Side-chain choices for a minibinder against a Roadblock/LAMTOR2 domain

The target is a Roadblock/LAMTOR2 domain-containing protein from Pseudomonadota, and the sequence used here may be just one domain of it. Its binding site is an exposed β-strand edge with helices and loops on either side.

Target sequence: MTDLASLLEIKGVVAALRFYDDGTLMEAAGEIDPLHTDLAAELCYANGRILHHSSDVLTTISGKAGWPPRGWMMMGDELSICTIANVVCFVKNSEVSFNETLKVLSEIESQ

Starting design, a 76-residue minibinder: NNYPHLKASWVKLPGGVVIVMPLVSDDDENPEETDREKHELQRELMKENNISIVKVVLGGSEEAAEEWAELMKLAQ

In silico complex, binder last:
Amino acid sequence: MTDLASLLEIKGVVAALRFYDDGTLMEAAGEIDPLHTDLAAELCYANGRILHHSSDVLTTISGKAGWPPRGWMMMGDELSICTIANVVCFVKNSEVSFNETLKVLSEIESQ
Amino acid sequence: NNYPHLKASWVKLPGGVVIVMPLVSDDDENPEETDREKHELQRELMKENNISIVKVVLGGSEEAAEEWAELMKLAQ
């Protein structure tokens, strides 16, 4: 069980969500249109799947033992998406601490 | 090095610029500077490459992030 409320307490975090391993929305909180939360979960899931697949391909090509990334961010000009595994938050770049946000995401993911 | 506290690498790929860095390091002695450097790096890469989005791959640890960056360089 994630505690998305703790993510929303971080300065700059405007919304958060969590999805199941198949990309289905589990929960959402904050300033996000409920009509779009399922789509947001599916998009974040798809990007995570792409990164995992890329890791597998690069491991095969290089012959080195790679490992999947723990998470990812998409950093736009004003807003960013921060994700570790299946836990996501949307943040305002001008207000956010990426370090604090990623630390809280990591703590939620490991539960 | 313009980002002395940030332990990051970046690579230019046909789809844009990707930054590879560890997840938040447990031994980050300068979290405010690391945070500022993350903001500065993404802004500078967006400007230099005329892009509106930068992707960041988070490797969990410094060793894992270095491995990930090495693998991406082989793809170039």

All structures and effects on binding described here come from a computational model and its assessment of the interface, not from measurement.

In the starting complex, the binder's third strand pairs with the target's edge through backbone hydrogen bonds from binder V54, V56 and L58. On one side, the binder's first helix lies against target M75, F98 and N99. On the other, its second helix meets target L58 and W67. Each trial mutates the running best, which at first is the starting design.

Trial 1 tests K38G/L58V. Binder K38, in the first helix, rests on target F98 and hydrogen-bonds to N99, while binder L58 fits against target G71, W72, M73 and L102. Predicted binding is greatly reduced, and the mutations are dropped. The model cannot place this variant reliably, so there are no new contacts to read. Glycine may weaken the helix and valine may underfill the leucine's space, but the two effects cannot be separated.

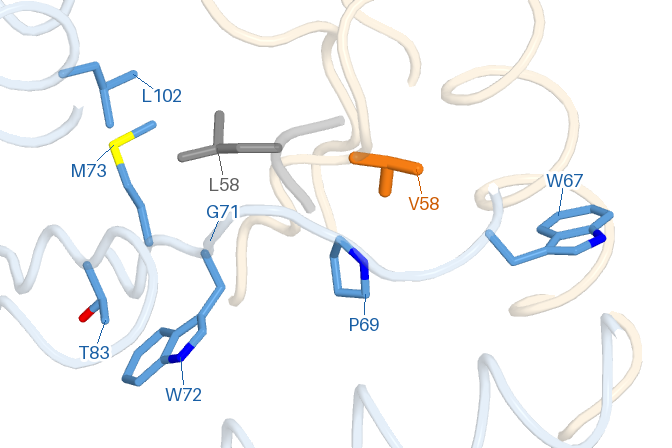
Binder L58V, with the old side chain in gray, the new one in orange and target residues including G71, W72, M73 and L102 in blue. Only one of the repeated predictions is pictured each time, with dashes for its possible hydrogen bonds; the description keeps to bonds found in a majority of the models.

Trial 2 makes V24P/G59F. Binder V24 lies in a loop against target L102 and K103, and binder G59, in the third strand, only grazes target R70. The pair is far superior by the score and becomes the running best. P24 keeps the valine's partners and adds target N99, F59 lies on target P68 and P69, and binder D26 gains a salt bridge to target K103. Proline may steady the loop while the aromatic ring covers surface that glycine left bare, though neither is tested alone.

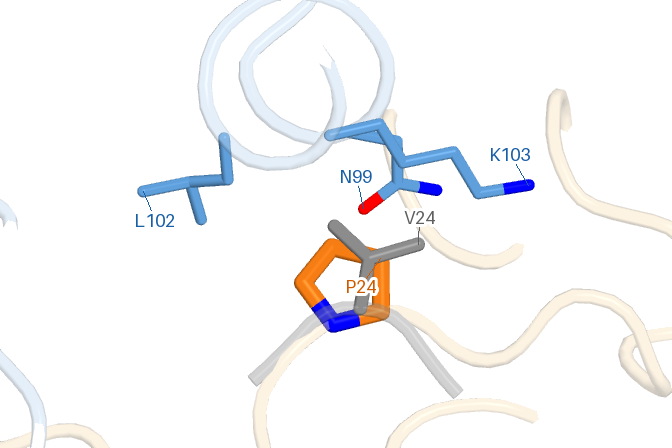
Binder V24P beside target N99, L102 and K103.

Trial 3 combines D35Y/M46N/S52T. In the first helix, binder D35 hydrogen-bonds to the backbone of target F98 and N99, and binder M46 touches target D77. The binder's loop residue S52 sits at the fringe of target M75, G76 and D77. The combination is predicted to destabilize the complex severely and is discarded. No dependable binding arrangement emerges, so contacts cannot show which mutation is responsible.

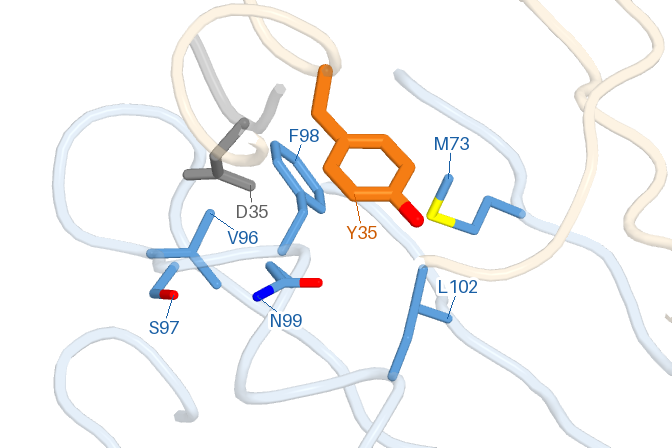
Binder D35Y with target S97, F98, N99 and L102.

Trial 4 introduces D26G/I53V/A64R. Binder D26 forms the loop's salt bridge to target K103, binder I53 brushes target M74 and M75, and binder A64, in the second helix, touches target W67. The variant is inferior by the score and is set aside. V53 meets target M74 and R64 stays on target W67, but the salt bridge is gone and binder F59 loses target P68. The missing charge pair or the extra bulk at position 64 could explain the decline.

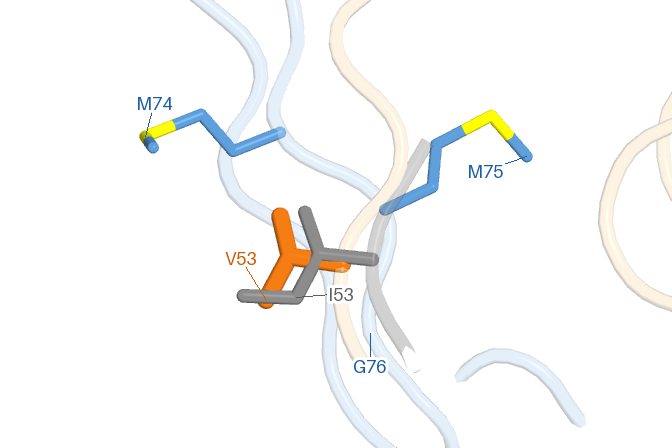
Binder I53V near target M74, M75 and G76.

Trial 5 is the single mutation K38L, replacing a lysine that hydrogen-bonds to target N99. Predicted binding is improved, and L38 is carried forward. The leucine nestles against target M75 and F98, and neighbouring binder residues gain contacts, including a hydrogen bond from Q42 to the backbone of target M75. Covering this greasy patch appears to be worth more than the lysine's polar contact.

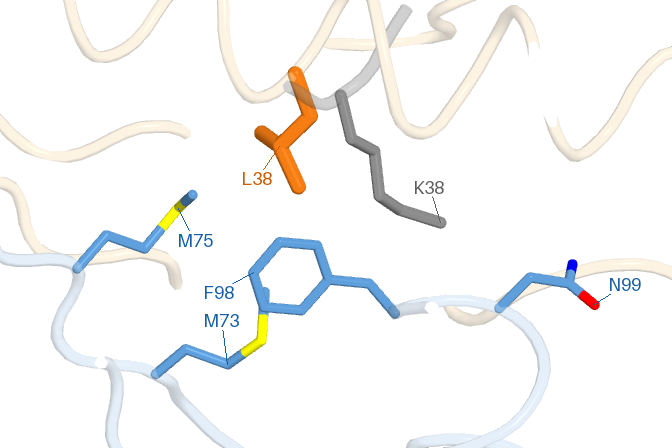
Binder K38L among target M73, M75, F98 and N99.

Trial 6 tries H39K at the next helix position, where the histidine leans on target N93 and F98. Predicted binding is essentially unchanged, so the histidine stays. K39 still touches target F98 and hydrogen-bonds to the backbone of target N93 and V96. Those bonds may only repay the cost of drawing a charged group out of water.

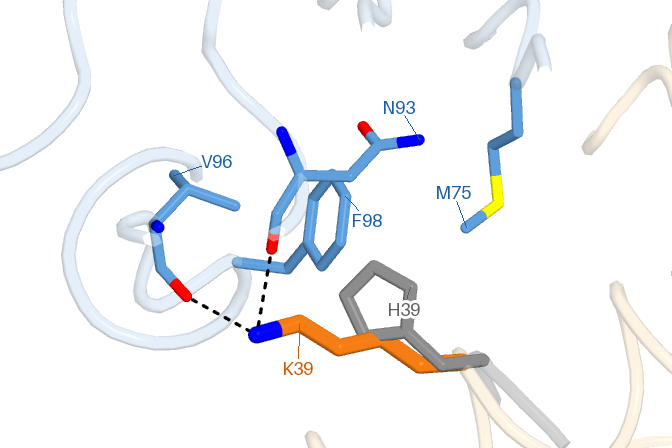
Binder H39K with target M75, N93, V96 and F98.

Trial 7 makes H39L/G60D/W68Y. Binder H39 contacts target N93 and F98, and the loop residue G60 scarcely reaches target R70. Binder W68, in the second helix, hydrogen-bonds to target S55 and lies on target L58 and W67. Together the mutations are predicted to stabilize the complex, and all three enter the running best. L39 adds target M75 to its contacts, D60 forms a salt bridge with target R70, and Y68 keeps the packing without the hydrogen bond. Fuller cover of the nonpolar patch and the new charge pair are both plausible contributors.

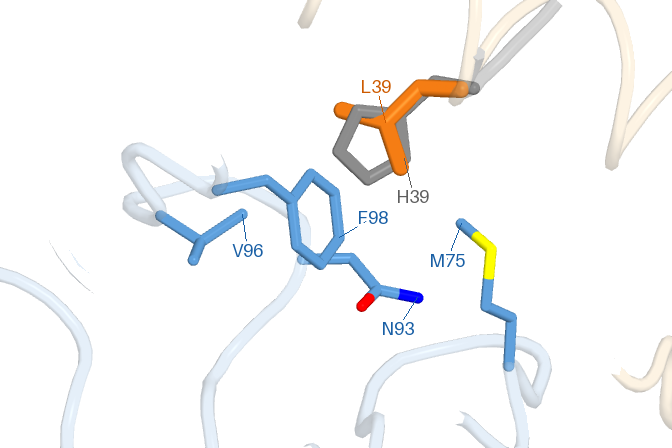
Binder H39L with target M75, N93, V96 and F98.

Trial 8 tests Q42L/V56M/A64W. Binder Q42 hydrogen-bonds to the backbone of target M75 and G76, binder V56 sits against target M73 and M75, and binder A64 meets target W67. Predicted binding is reduced, and the running best stands. L42 touches target M75 but cannot make the glutamine's hydrogen bonds, M56 preserves the strand pairing, and W64 contacts target G66 and W67. The added nonpolar bulk may crowd the interface or fail to make up for the lost bonds.

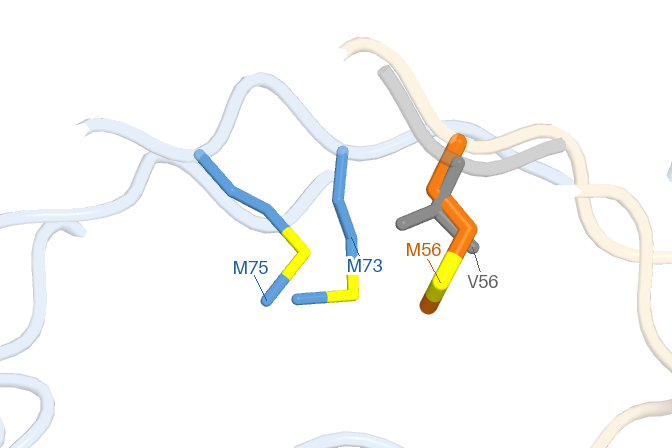
Binder V56M against target M73 and M75.

Trial 9 alters the second helix with Y68L/M72F. Both original residues touch target L58, and Y68 also meets target W67. This pair is inferior by the score and is not kept. L68 retains both partners, whereas F72 makes only marginal contact with target L58. A poorer fit around that leucine is a possible cause, and either mutation could contribute.

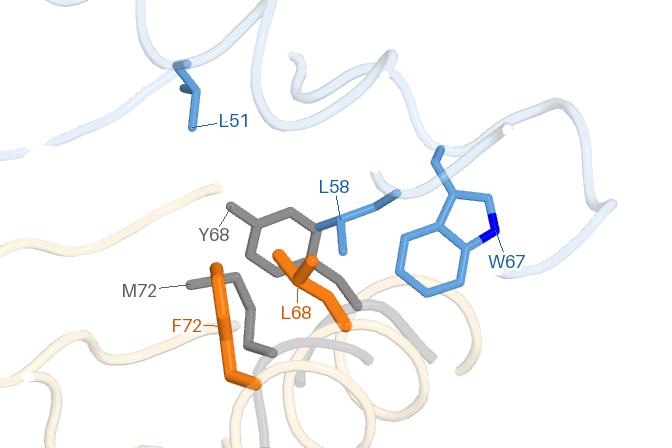
Binder Y68L/M72F with target L51, L58 and W67.

Trial 10 makes E67V in the same helix, where the glutamate forms a salt bridge with target K64 and lies along target W67. The result is level by the score, and E67 remains. Valine keeps the tryptophan contact and gives up the salt bridge, which suggests that this charge pair contributes little on balance.

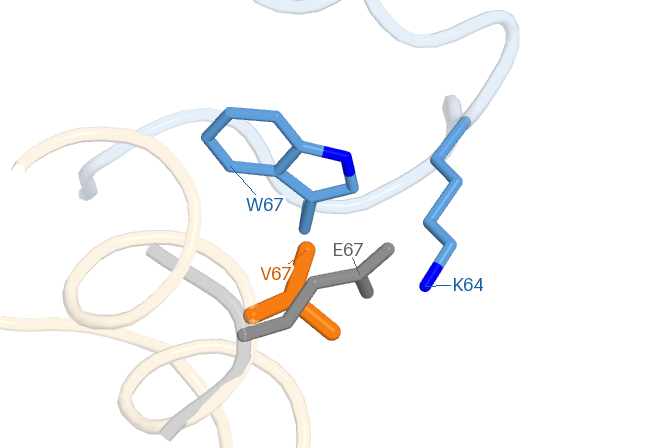
Binder E67V beside target K64 and W67.

Trial 11 applies S52H/I53V to the loop before the third strand, where both residues only skim the target stretch from M74 to D77. Predicted binding stays about the same, and neither mutation is adopted. H52 hydrogen-bonds to target D77 and V53 rests on target M74. Contacts at the rim probably gain little over contact with water.

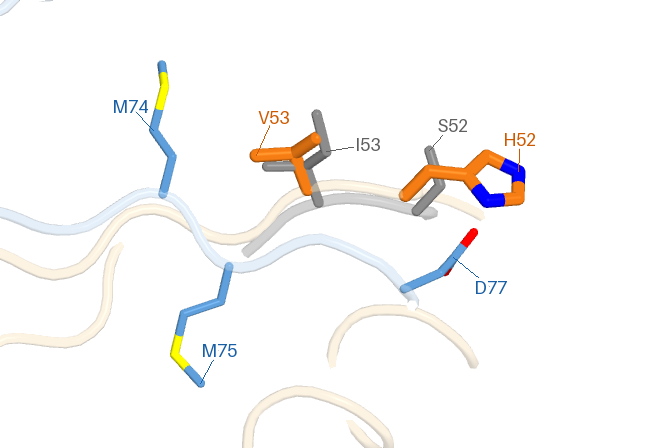
Binder S52H/I53V near target M74, M75 and D77.

Trial 12 tests K55R, at a strand position that lies against target M74. The exchange is predicted to leave the complex about as stable as before, so the lysine stays. Arginine makes the same contact, as might be expected of another long, positively charged side chain.

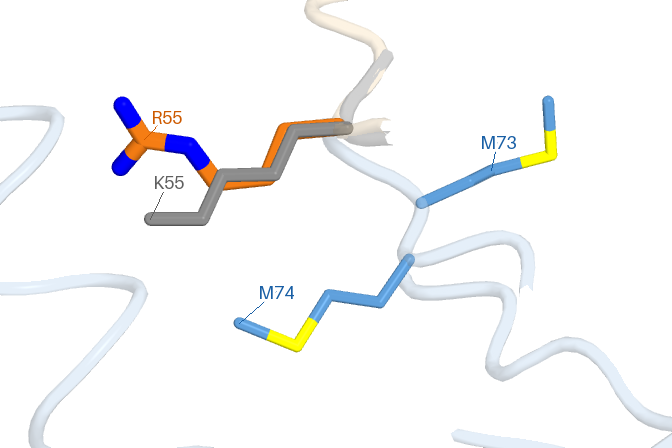
Binder K55R with target M73 and M74.

Trial 13 tries L38I, where the leucine covers target M75 and F98. The variant is neither superior nor inferior by the score, and L38 is retained. Isoleucine reaches both target residues too, so nonpolar character at this size seems to matter more than branching.

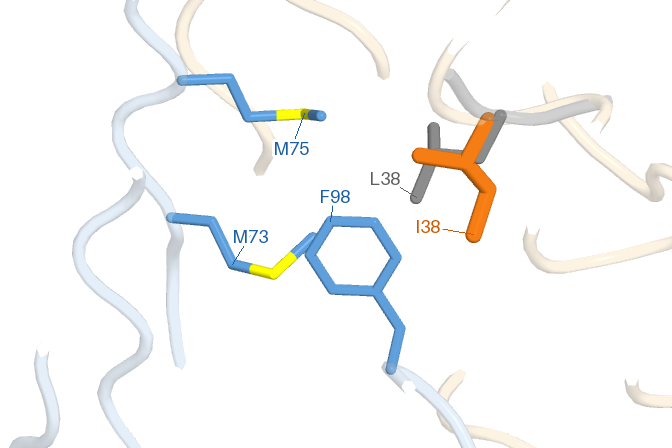
Binder L38I among target M73, M75 and F98.

Trial 14 makes D35Y alone, replacing the aspartate that hydrogen-bonds to the backbone of target F98 and N99. Predicted binding is effectively unchanged, and D35 stays. Y35 lies against target F98, N99 and L102, apparently trading hydrogen bonds for packing, while binder L38 loses touch with target F98. This casts suspicion on M46N or S52T in trial 3, although the binder has changed since then, including nearby at positions 38 and 39.

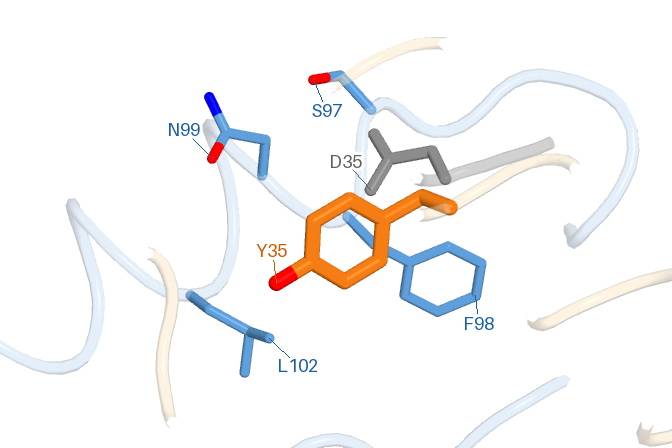
Binder D35Y beside target S97, F98, N99 and L102.

Trial 15 introduces L38E/K55E, where the leucine contacts target M75 and F98 and the lysine contacts target M74. The pair is predicted to destabilize the complex and is dropped. Both glutamates keep those partners, and E55 adds a hydrogen bond to target N47. Given the results with leucine and isoleucine at position 38, a charge on the nonpolar patch is the likely cost, but the charge reversal at 55 may also count.

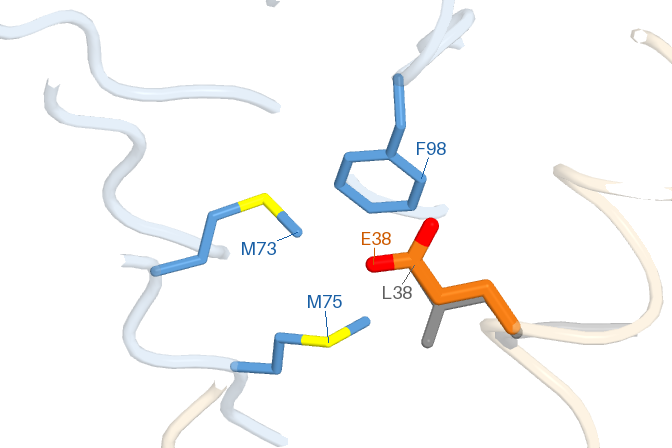
Binder L38E with target M73, M75 and F98.

Trial 16 combines I53F/L71S. Binder I53 lightly contacts target M74 and M75, and binder L71, in the second helix, sits against target L58, S62 and W67. There is no clear change in predicted binding, and the running best holds. F53 settles on target M74, while S71 nearly loses contact. A gain may offset a loss, helped by a new hydrogen bond from binder E67 to target W67, or both positions may simply be tolerant.

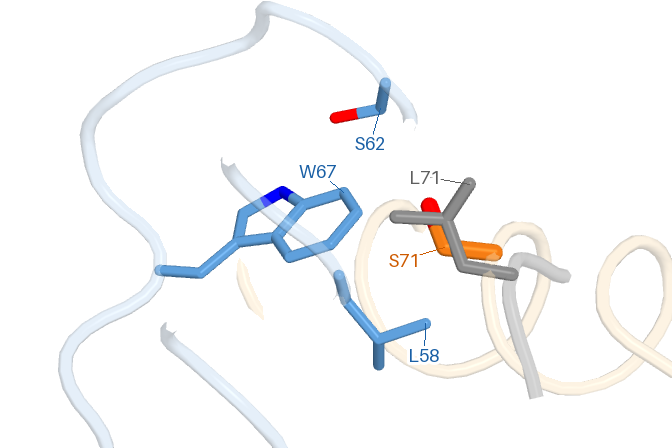
Binder L71S facing target L58, S62 and W67.

Trial 17 tests D26K/V57A/A64G. Binder D26 pairs with target K103, binder V57 reaches from the third strand to target L51, and binder A64 touches target W67. Predicted binding is reduced, so none is kept. K26 hardly contacts target K103, A57 meets target P69 in place of L51, and G64 has no lasting contact. Like charges replacing a salt bridge, thinner packing and a glycine in a helix could each play a part.

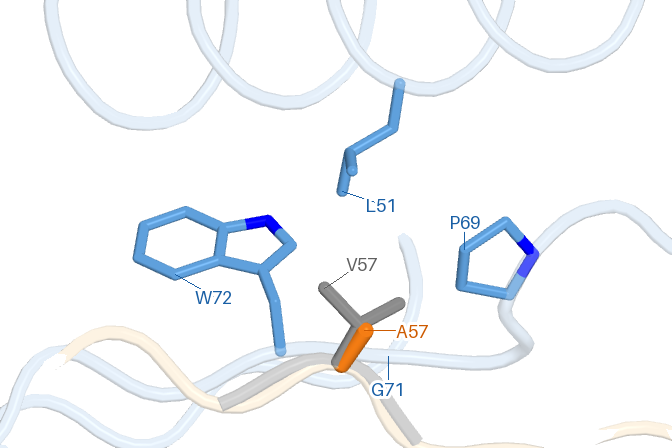
Binder V57A with target L51, P69, G71 and W72.

Trial 18 makes K55Y/D60W. The lysine lies on target M74, and the aspartate forms a salt bridge with target R70. The variant is comparable by the score and does not replace the running best. Y55 keeps the methionine contact, and W60 lies against target R70. Aromatic rings often pack well on arginine, which may compensate for the missing salt bridge.

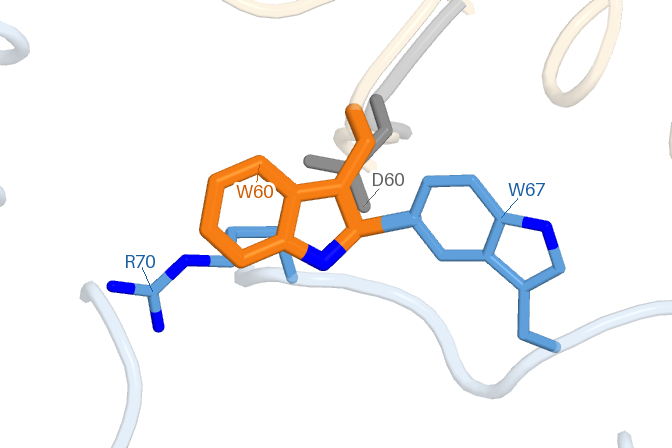
Binder D60W near target W67 and R70.

The overall best design is the one from trial 7. It carries V24P/K38L/H39L/G59F/G60D/W68Y, and its predicted binding is greatly improved over the start.

Final sequence: NNYPHLKASWVKLPGGVVIVMPLPSDDDENPEETDRELLELQRELMKENNISIVKVVLFDSEEAAEEYAELMKLAQ

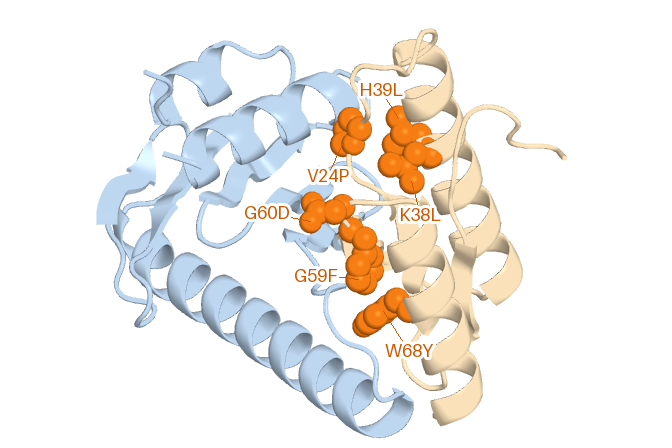
The whole final complex, with the target in pale blue, the binder in pale orange and the side chains that differ from the start as orange spheres.

Against this target, the predictions favor a binder that pairs with the exposed strand through V54, V56 and L58 and covers the nonpolar surface on both sides. The clearest preference is for leucine or isoleucine at binder position 38, over target M75 and F98. Support for binder P24, L39 and F59 comes from grouped mutations, as does the case for keeping V57, A64, Y68 and M72 against target L51, L58 and W67.

Among polar contacts, the predictions lean toward keeping binder D26 opposite target K103 and binder Q42 on the target backbone, though neither is tested alone. The salt bridges from binder D60 and E67 appear replaceable, position 35 accepts tyrosine in the final design, and position 55 accepts lysine, arginine or tyrosine. Judging from the combinations that fare worse, the changes to avoid are glycine or glutamate at 38, smaller side chains at 57 and 58, loss of the acid at 26, and either glycine or a bulky residue at 64, with caution also due at 46. Extra hydrogen bonds at the rim bring no predicted gain by themselves.